Scientist: The target is pseudoazurin from Alphaproteobacteria, a small copper protein that carries electrons, and the binder is a 64-residue minibinder.
Target sequence: MIGRIALAATMMATAMGFAQAADHEIRMLNKGAGGFMVFEPAFIQAAVGDTVTFVPTDKSHDAGSITGMAPAGSMPFRGKINEKLTVKLDAEGLYGVKCTPHYGMGMVALIAAGKPVNLDEARAVKHPGKAQKAFEALLARAAAAQ
Starting binder: DEEEDLLLLFKKIAKFLLKNGMRKELEKLKKAMKGKSNEEKMKILFKAEDKMMEYKKEKYGDDQ

Here is the predicted structure of the unmutated complex.
Amino acid sequence: MIGRIALAATMMATAMGFAQAADHEIRMLNKGAGGFMVFEPAFIQAAVGDTVTFVPTDKSHDAGSITGMAPAGSMPFRGKINEKLTVKLDAEGLYGVKCTPHYGMGMVALIAAGKPVNLDEARAVKHPGKAQKAFEALLARAAAAQ
Amino acid sequence: DEEEDLLLLFKKIAKFLLKNGMRKELEKLKKAMKGKSNEEKMKILFKAEDKMMEYKKEKYGDDQ
């Protein structure tokens, strides 16, 4: 009796835990696979309700939202330099992220929460320096992931 | 590429140093990098940028 009840409770908890929101980690790095001054990974496919945590693995970075590259109803965010920042993805669509001091060097990320419903709007935003081509590649990835 | 990224980072640091009247520090940075491998230059420039960010925080606060 007791062993069967404990096994059933464990399976119920596991099934309920499997349905819970996920946390995605993005490291802020001086150097990664994509070169200097990178978010790693630079692209995440997530679900609405998930969180993303920006980890200041290296110094001198932040994570901030980009005007025009967020789903309707989402709240803008910007962490302080060297801050570990957790953001909840409370609206469906694409979230563009920059490191403010390294934006022109191409330090950007793209988070897709569910479907990329704001893809056309996100593509219309202009970016400085190396960020322009970096986002063109990330947005192409988001479009292809459908 | 890696060499382009090193140049961009150096230019960013050099611009900051010149704007703040820190020409001697810029010459020291150039001398430290002379003849170094890209890996050694990378480490020198990352440390220099960390110091620049600390200077900005002390002088201007967190939102620089």
């Amino acid at each position: 009796m007791i062993g069967r009840i404990a096994l059933a409770a464990t399976m119920m908890a596991t099934a309920m835990g499997f349905a819970q929101a996920a946390d995605h980690e993005i490291r802020m790095l001086n150097k990664g696979a994509g070169g200097f001054m990178v978010f790693e990974p630079a692209f995440i496919q997530a679900a609405v309700g998930d969180t993303v945590t920006f980890v200041p693995t290296d110094k001198s970075h932040d994570a901030g939202s980009i005007t025009g590259m967020a789903p309707a109803g989402s709240m803008p965010f910007r962490g302080k330099i060297n801050e570990k920042l957790t953001v909840k993805l409370d609206a469906e669509g694409l979230y563009g992220v920059k490191c403010t001091p390294h934006y022109g060097m191409g330090m950007v990320a793209l988070i897709a929460a569910g479907k990329p419903v704001n893809l056309d709007e996100a593509r219309a935003v202009k970016h400085p320096g190396k960020a322009q081509k970096a986002f063109e590649a990330l947005l192409a990835r988001a479009a292809a992931a459908q | 590429d890696e060499e382009e990224d090193l140049l961009l980072l150096f230019k960013k640091i050099a611009k900051f140093l010149l704007k703040n009247g820190m020409r001697k520090e810029l010459e020291k940075l150039k001398k430290a990098m002379k003849g170094k491998s890209n890996e050694e230059k990378m480490k020198i420039l990352f440390k220099a940028e960390d110091k620049m960010m600390e200077y900005k925080k002390e002088k201007y606060g967190d939102d620089q």
What is the site like?

Colleague: It is mostly loops. The target offers nonpolar Phe36, Met37 and Pro101, polar Asn30, Ser60 and His102, and Lys31, Lys59 and Lys80, with Met105 and Lys130 on helices. The binder faces it with its first and third helices. Every structure and binding effect here comes from computation rather than measurement.

Scientist: Taking the starting binder as the running best, what do Leu9→Val and Lys12→Gly do in its first helix?

Colleague: They are predicted to weaken binding greatly. Leu9 rests against the target's Met37 and Met105, while valine reaches only Met105. Glycine loses Lys12's hydrogen bonds to the target's His102 and Pro101 backbone.

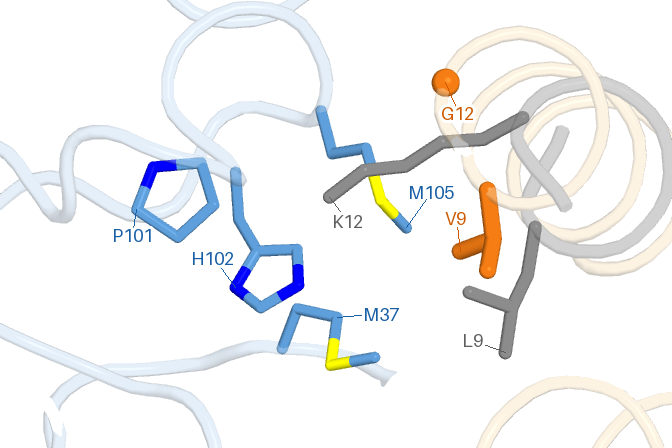
Leu9→Val and Lys12→Gly near target Met37, Pro101, His102 and Met105, with old side chains gray, new ones orange and target residues blue. Each close-up shows one of several predicted models, with close polar atoms joined by dashes; some don't hold up in repeat predictions, and the text doesn't count them.

Scientist: And Leu9→Val alone?

Colleague: The predicted effect is strongly negative, with no reliable docking. Valine is shorter and less suited to a helix, so leucine's reach toward both target methionines probably matters.

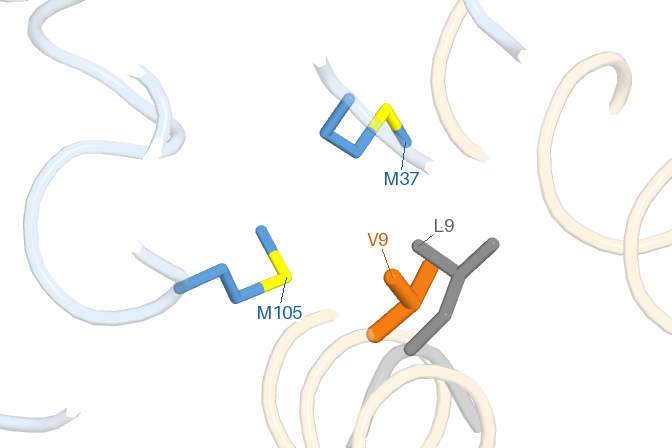
Leu9→Val beside target Met37 and Met105.

Scientist: What about Leu6→Tyr with Glu49→Tyr?

Colleague: That pair is expected to hurt badly. Originally Leu6 touches the target's Phe36, and Glu49, in the third helix, hydrogen-bonds to the target's His102. With the two bulky rings, the binder's placement becomes uncertain.

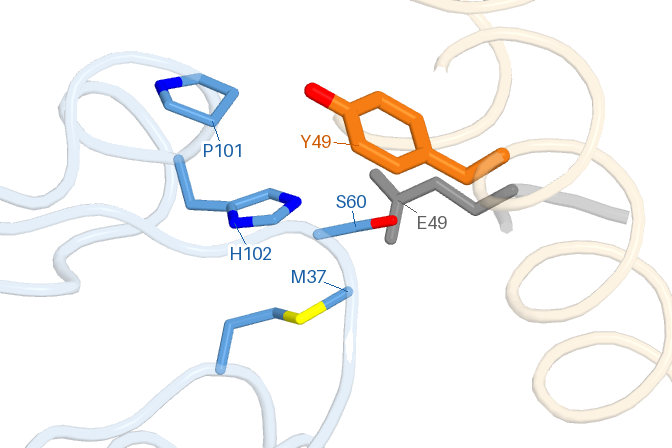
Glu49→Tyr among target Met37, Ser60, Pro101 and His102.

Scientist: Suppose Glu49→Tyr comes with Lys43→Glu, also in the third helix.

Colleague: This design is predicted to bind far more weakly, again without a dependable complex. Lys43 has no lasting target contact to lose, so suspicion falls on the shared tyrosine.

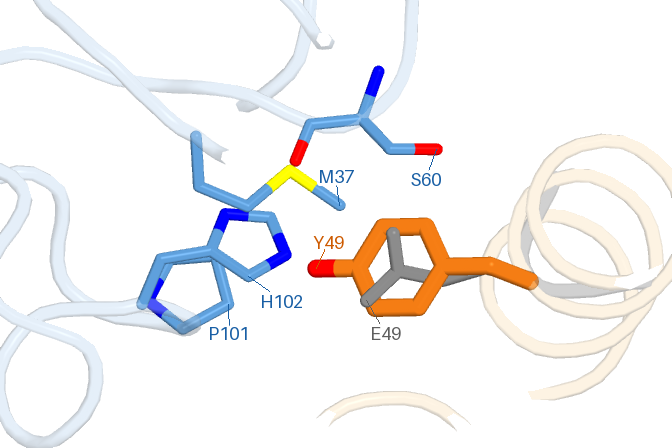
Glu49→Tyr laid onto the earlier design's pose, near target Met37, Ser60, Pro101 and His102.

Scientist: How do Phe46→Met and Met53→Trp fare, along that same helix?

Colleague: They are predicted to impair binding. Phe46 lies against the target's Asn30, Phe36 and Met37, and methionine loses Phe36. Tryptophan keeps Met53's contacts with the target's Ser60 and Pro101 and adds Ile81. Meanwhile, target Met37 trades the binder's Leu9 for its Met42. Losing the ring-to-ring contact may outweigh the gains, but the two mutations can't be separated.

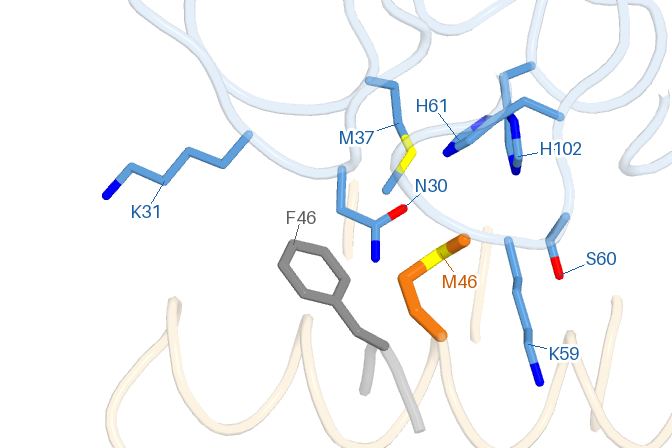
Phe46→Met with target Asn30, Met37, Ser60 and neighboring residues.

Scientist: What happens with Leu9→Pro and Lys12→Pro?

Colleague: The predicted effect is severely negative, and no trustworthy arrangement emerges. Proline lacks the backbone hydrogen a helix needs, so two likely distort the first helix, besides removing Leu9's packing and Lys12's hydrogen bonds.

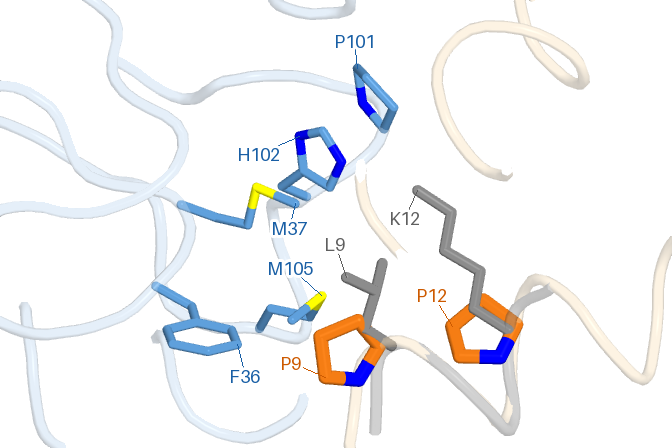
Leu9→Pro and Lys12→Pro laid onto the earlier design's pose, near target Phe36, Met37, Pro101, His102 and Met105.

Scientist: And Glu49→Lys together with Met53→Glu?

Colleague: They are predicted to impair binding sharply, leaving the docking unresolved. One reverses the charge facing the target's His102, and the other puts a charge where methionine covers the target's Pro101. Either could be costly.

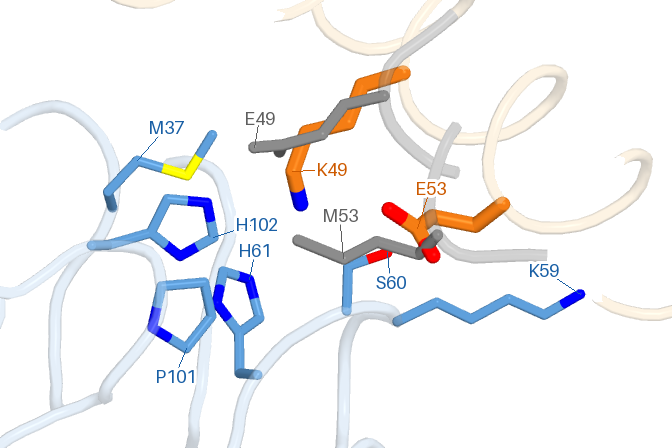
Glu49→Lys and Met53→Glu near target Ser60, Pro101, His102 and surrounding residues.

Scientist: What about Glu54→Tyr in the third helix and Asp62→Leu in the loop after it?

Colleague: Those are expected to hurt. Glu54 only grazes the target's Lys59, but Asp62 forms a salt bridge with the target's Lys80, and neither replacement holds a contact. Losing that charge pair is a plausible cause, though packing shifts too, with the binder's Leu9 leaving target Met37 and its Phe46 leaving target Phe36.

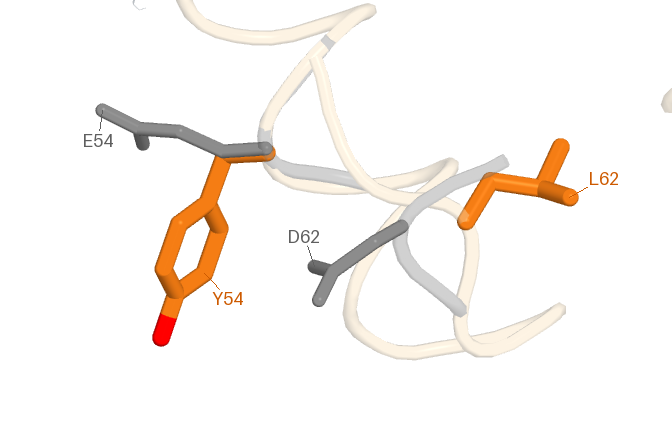
Glu54→Tyr and Asp62→Leu, with the old binder laid onto the new pose and no target residue close enough to draw.

Scientist: What comes of Met42→Phe with Phe46→Gly?

Colleague: Binding is predicted to be much weaker, with no credible placement. Met42 normally leans on the target's Lys31 and Phe36. A ring there evidently doesn't rescue a design lacking Phe46, where glycine probably leaves a hole and loosens the helix.

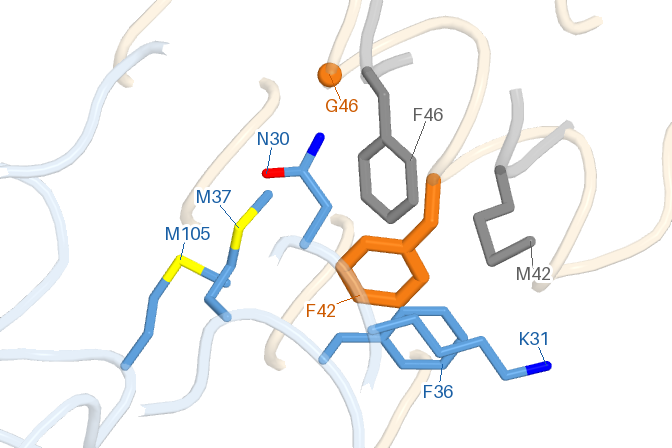
Met42→Phe and Phe46→Gly facing target Asn30, Lys31, Phe36, Met37 and Met105.

Scientist: And Ser37→Thr, in a binder loop?

Colleague: The predicted effect is essentially neutral. Neither small hydroxyl side chain keeps contact with the target, and the starting binder remains the running best.

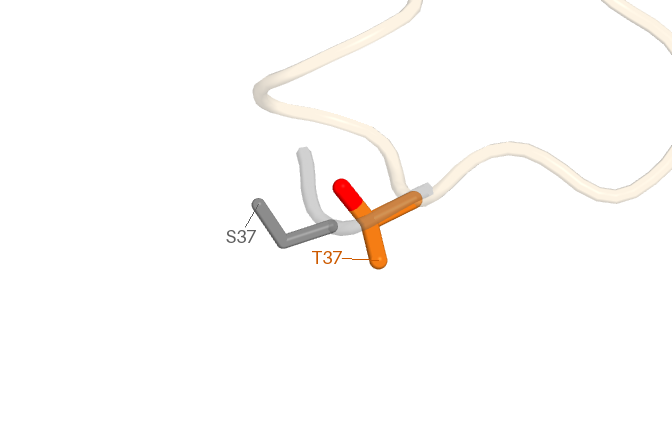
Ser37→Thr, with no target residue near enough to draw.

Scientist: What does Asp5→Glu do in the first helix?

Colleague: It is predicted to weaken binding. Both acids touch the target's Phe36 and form a salt bridge with its Lys130, but only aspartate hydrogen-bonds to the Phe36 backbone. The extra carbon seems to spoil that geometry.

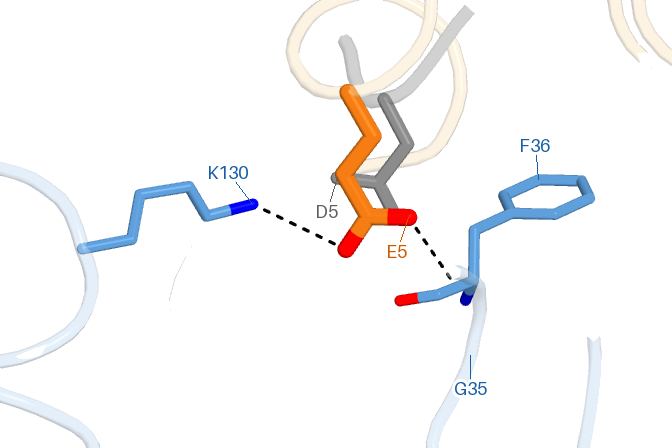
Asp5→Glu beside target Gly35, Phe36 and Lys130.

Scientist: How about Glu49→Tyr by itself?

Colleague: Its predicted effect is heavily negative, and the complex is poorly defined. So tyrosine alone could account for both earlier losses involving it. Its ring may be too large for the space by the target's His102.

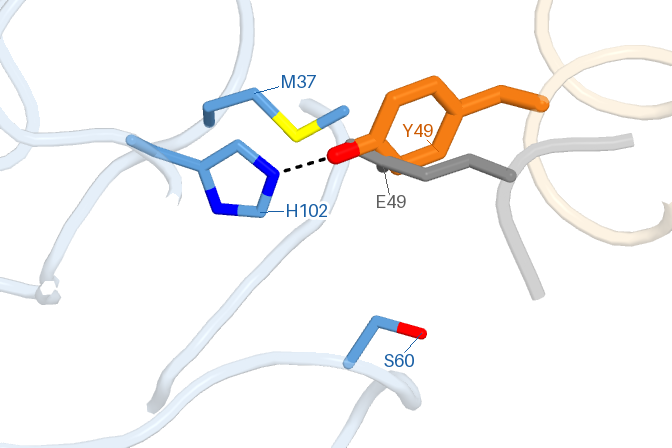
Glu49→Tyr next to target Met37, Ser60 and His102.

Scientist: And Glu2→Arg in the first helix, paired with Glu49→Ile?

Colleague: The pair is expected to hurt a great deal, with no clear binding position. Glu2 touches the target's Phe36 and pairs with its Lys31, which arginine would likely repel. Isoleucine's side chain can't hydrogen-bond to the target's His102. Their separate costs are unknown.

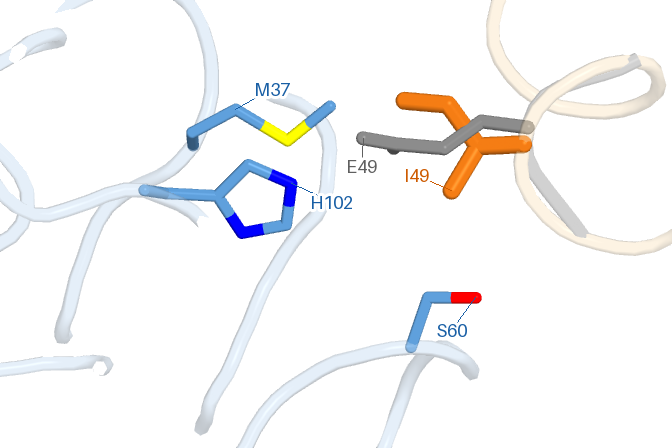
Glu49→Ile laid onto the earlier design's pose, near target Met37, Ser60 and His102.

Scientist: What about Asp5→Arg?

Colleague: It is predicted to impair binding severely, and the docking becomes unreliable. A long positive side chain replaces the partner of the target's Lys130. Together with the glutamate result, this suggests that both charge and length matter here.

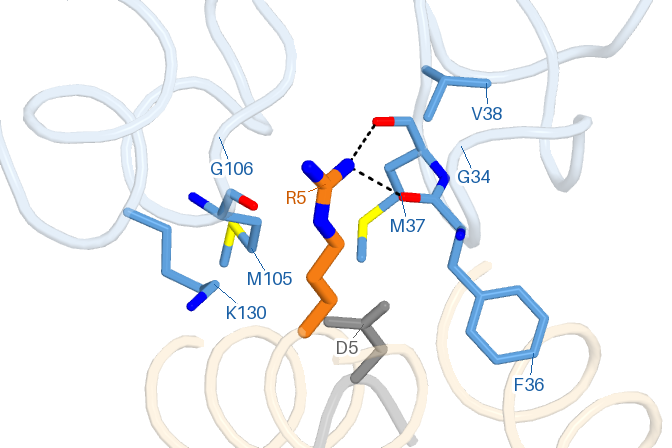
Asp5→Arg near target Phe36, Met37, Lys130 and their neighbors.

Scientist: How does Lys12→His do alongside Ser37→Thr?

Colleague: That design is predicted to bind more tightly and becomes the running best, carrying both mutations. Histidine trades lysine's hydrogen bonds for packing against the target's His102 and Met105. The binder's Leu9 gains target Phe36, although its Asp5 loses the bridge to target Lys130. Since Thr37 is neutral alone and stays off the interface, histidine is the likely cause, perhaps because a compact, mostly uncharged ring suits this patch.

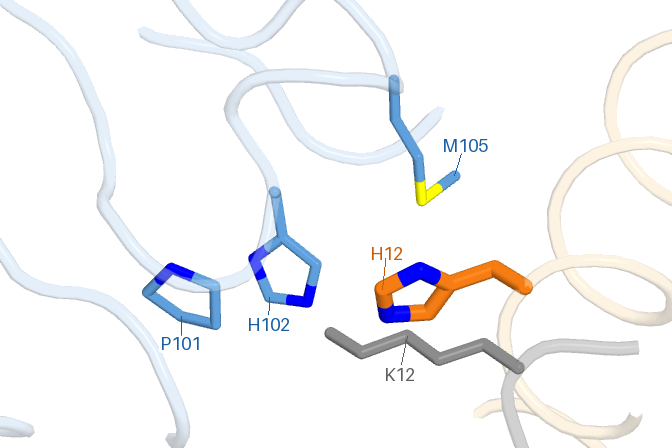
Lys12→His against target Pro101, His102 and Met105.

Scientist: On that design, what does Glu49→Ser do?

Colleague: It is predicted to improve binding, so Ser49 joins the running best. Glutamate here touches the target's Met37 and hydrogen-bonds to its His102, whereas serine only brushes those two and the target's Ser60. The contacts don't explain the gain, but that hydrogen bond appears dispensable.

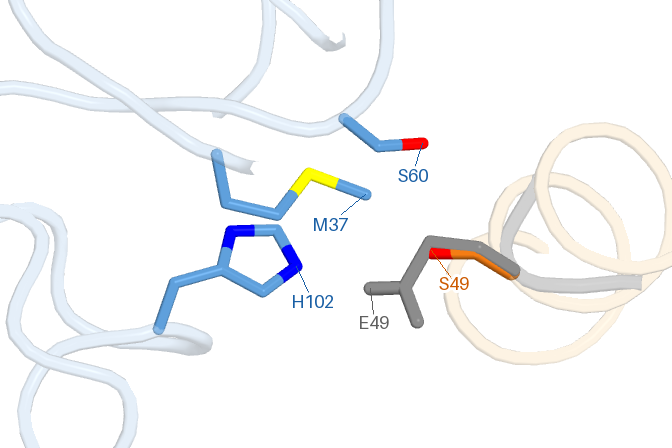
Glu49→Ser near target Met37, Ser60 and His102.

Scientist: And Met42→Arg with Phe46→Gln?

Colleague: They are predicted to weaken binding drastically, leaving no convincing complex. Both original residues cover the target's Lys31 and Phe36. Polar replacements probably suit that aromatic surface poorly, and arginine brings positive charge near the lysine.

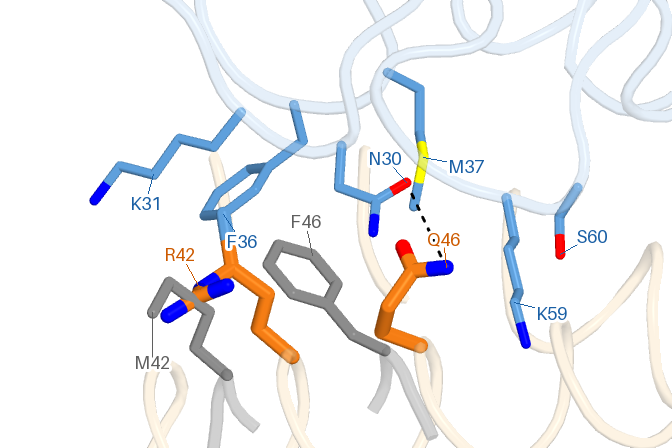
Met42→Arg and Phe46→Gln near target Asn30, Lys31, Phe36, Met37, Lys59 and Ser60.

Scientist: What about Phe46→Thr alone?

Colleague: The predicted effect is strongly negative, and the binder has no assured position. Threonine is presumably too small to span the target's Asn30, Lys31, Phe36 and Met37 as the ring does. This isolates the importance of Phe46.

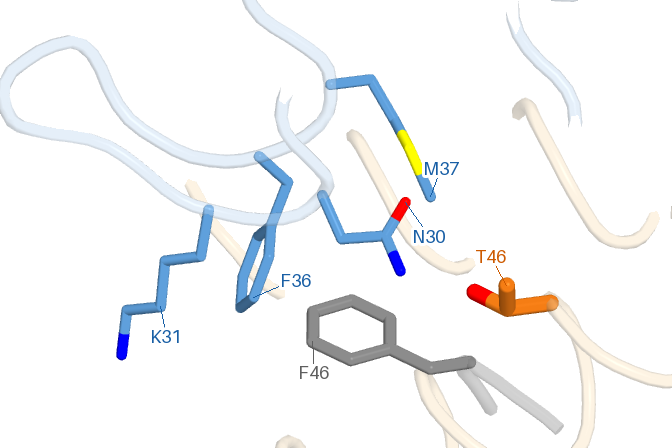
Phe46→Thr facing target Asn30, Lys31, Phe36 and Met37.

Scientist: And Leu6→Val with Ser49→Glu?

Colleague: Together they are predicted to strengthen binding, and both enter the running best. Valine gives up Leu6's contact with the target's Phe36, while glutamate regains the hydrogen bond to the target's His102 and packs against its Ser60. The first helix's contacts shift: Glu4 meets target Lys130, and Asp5 recovers its bridge there and touches target Met37. In exchange, Glu2 loses its bridge to target Lys31, Leu9 leaves target Phe36, and His12 leaves target His102.

Only Val6 separates this design from the earlier running best with His12, Thr37 and Glu49, so it likely supplies that net gain, perhaps by letting the helix settle differently.

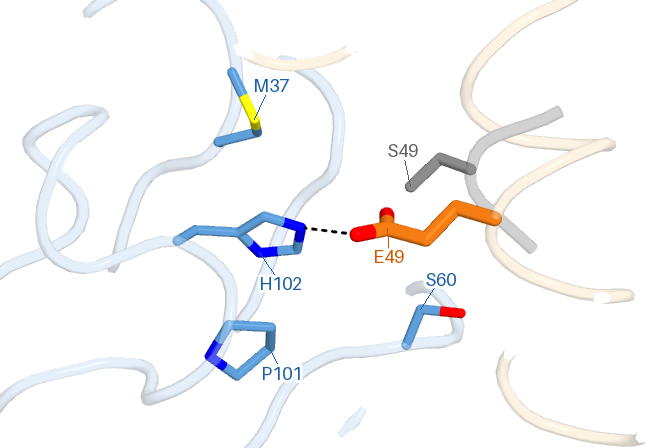
Ser49→Glu among target Met37, Ser60, Pro101 and His102.

Scientist: Which design is best overall?

Colleague: That one, carrying Leu6→Val, Lys12→His and Ser37→Thr. It is predicted to bind far more tightly than the starting binder, through a confidently modelled interface.
Final binder: DEEEDVLLLFKHIAKFLLKNGMRKELEKLKKAMKGKTNEEKMKILFKAEDKMMEYKKEKYGDDQ

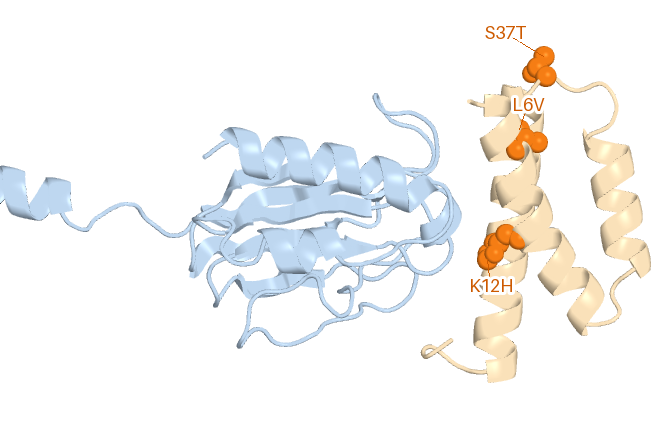
The final complex, with the target pale blue, the binder pale orange and side chains that differ from the start as orange spheres.

Scientist: So what does this target want from a binder?

Colleague: The predictions favor a nonpolar center, with the binder's Phe46 ring over target Phe36 and Met37, and its Leu9 reaching target Met37 and Met105. Histidine is favored over lysine at binder position 12, by target Pro101 and Met105, and valine over leucine at position 6. The binder's Met42 and Met53 cover target Phe36 and Pro101, though neither is varied alone.

Around that center, the predictions favor acids facing the target's lysines, most clearly the short Asp5 by Lys130. In the final model, the binder's Asp62 also pairs with target Lys80 and its Glu39 with target Lys31. Binder position 49, by target His102, accepts glutamate or serine.

They disfavor tyrosine at 49, arginine or glutamate at 5, smaller side chains at 9 or 46 and, with less certainty about the individual mutations, proline or glycine in the contacting helices.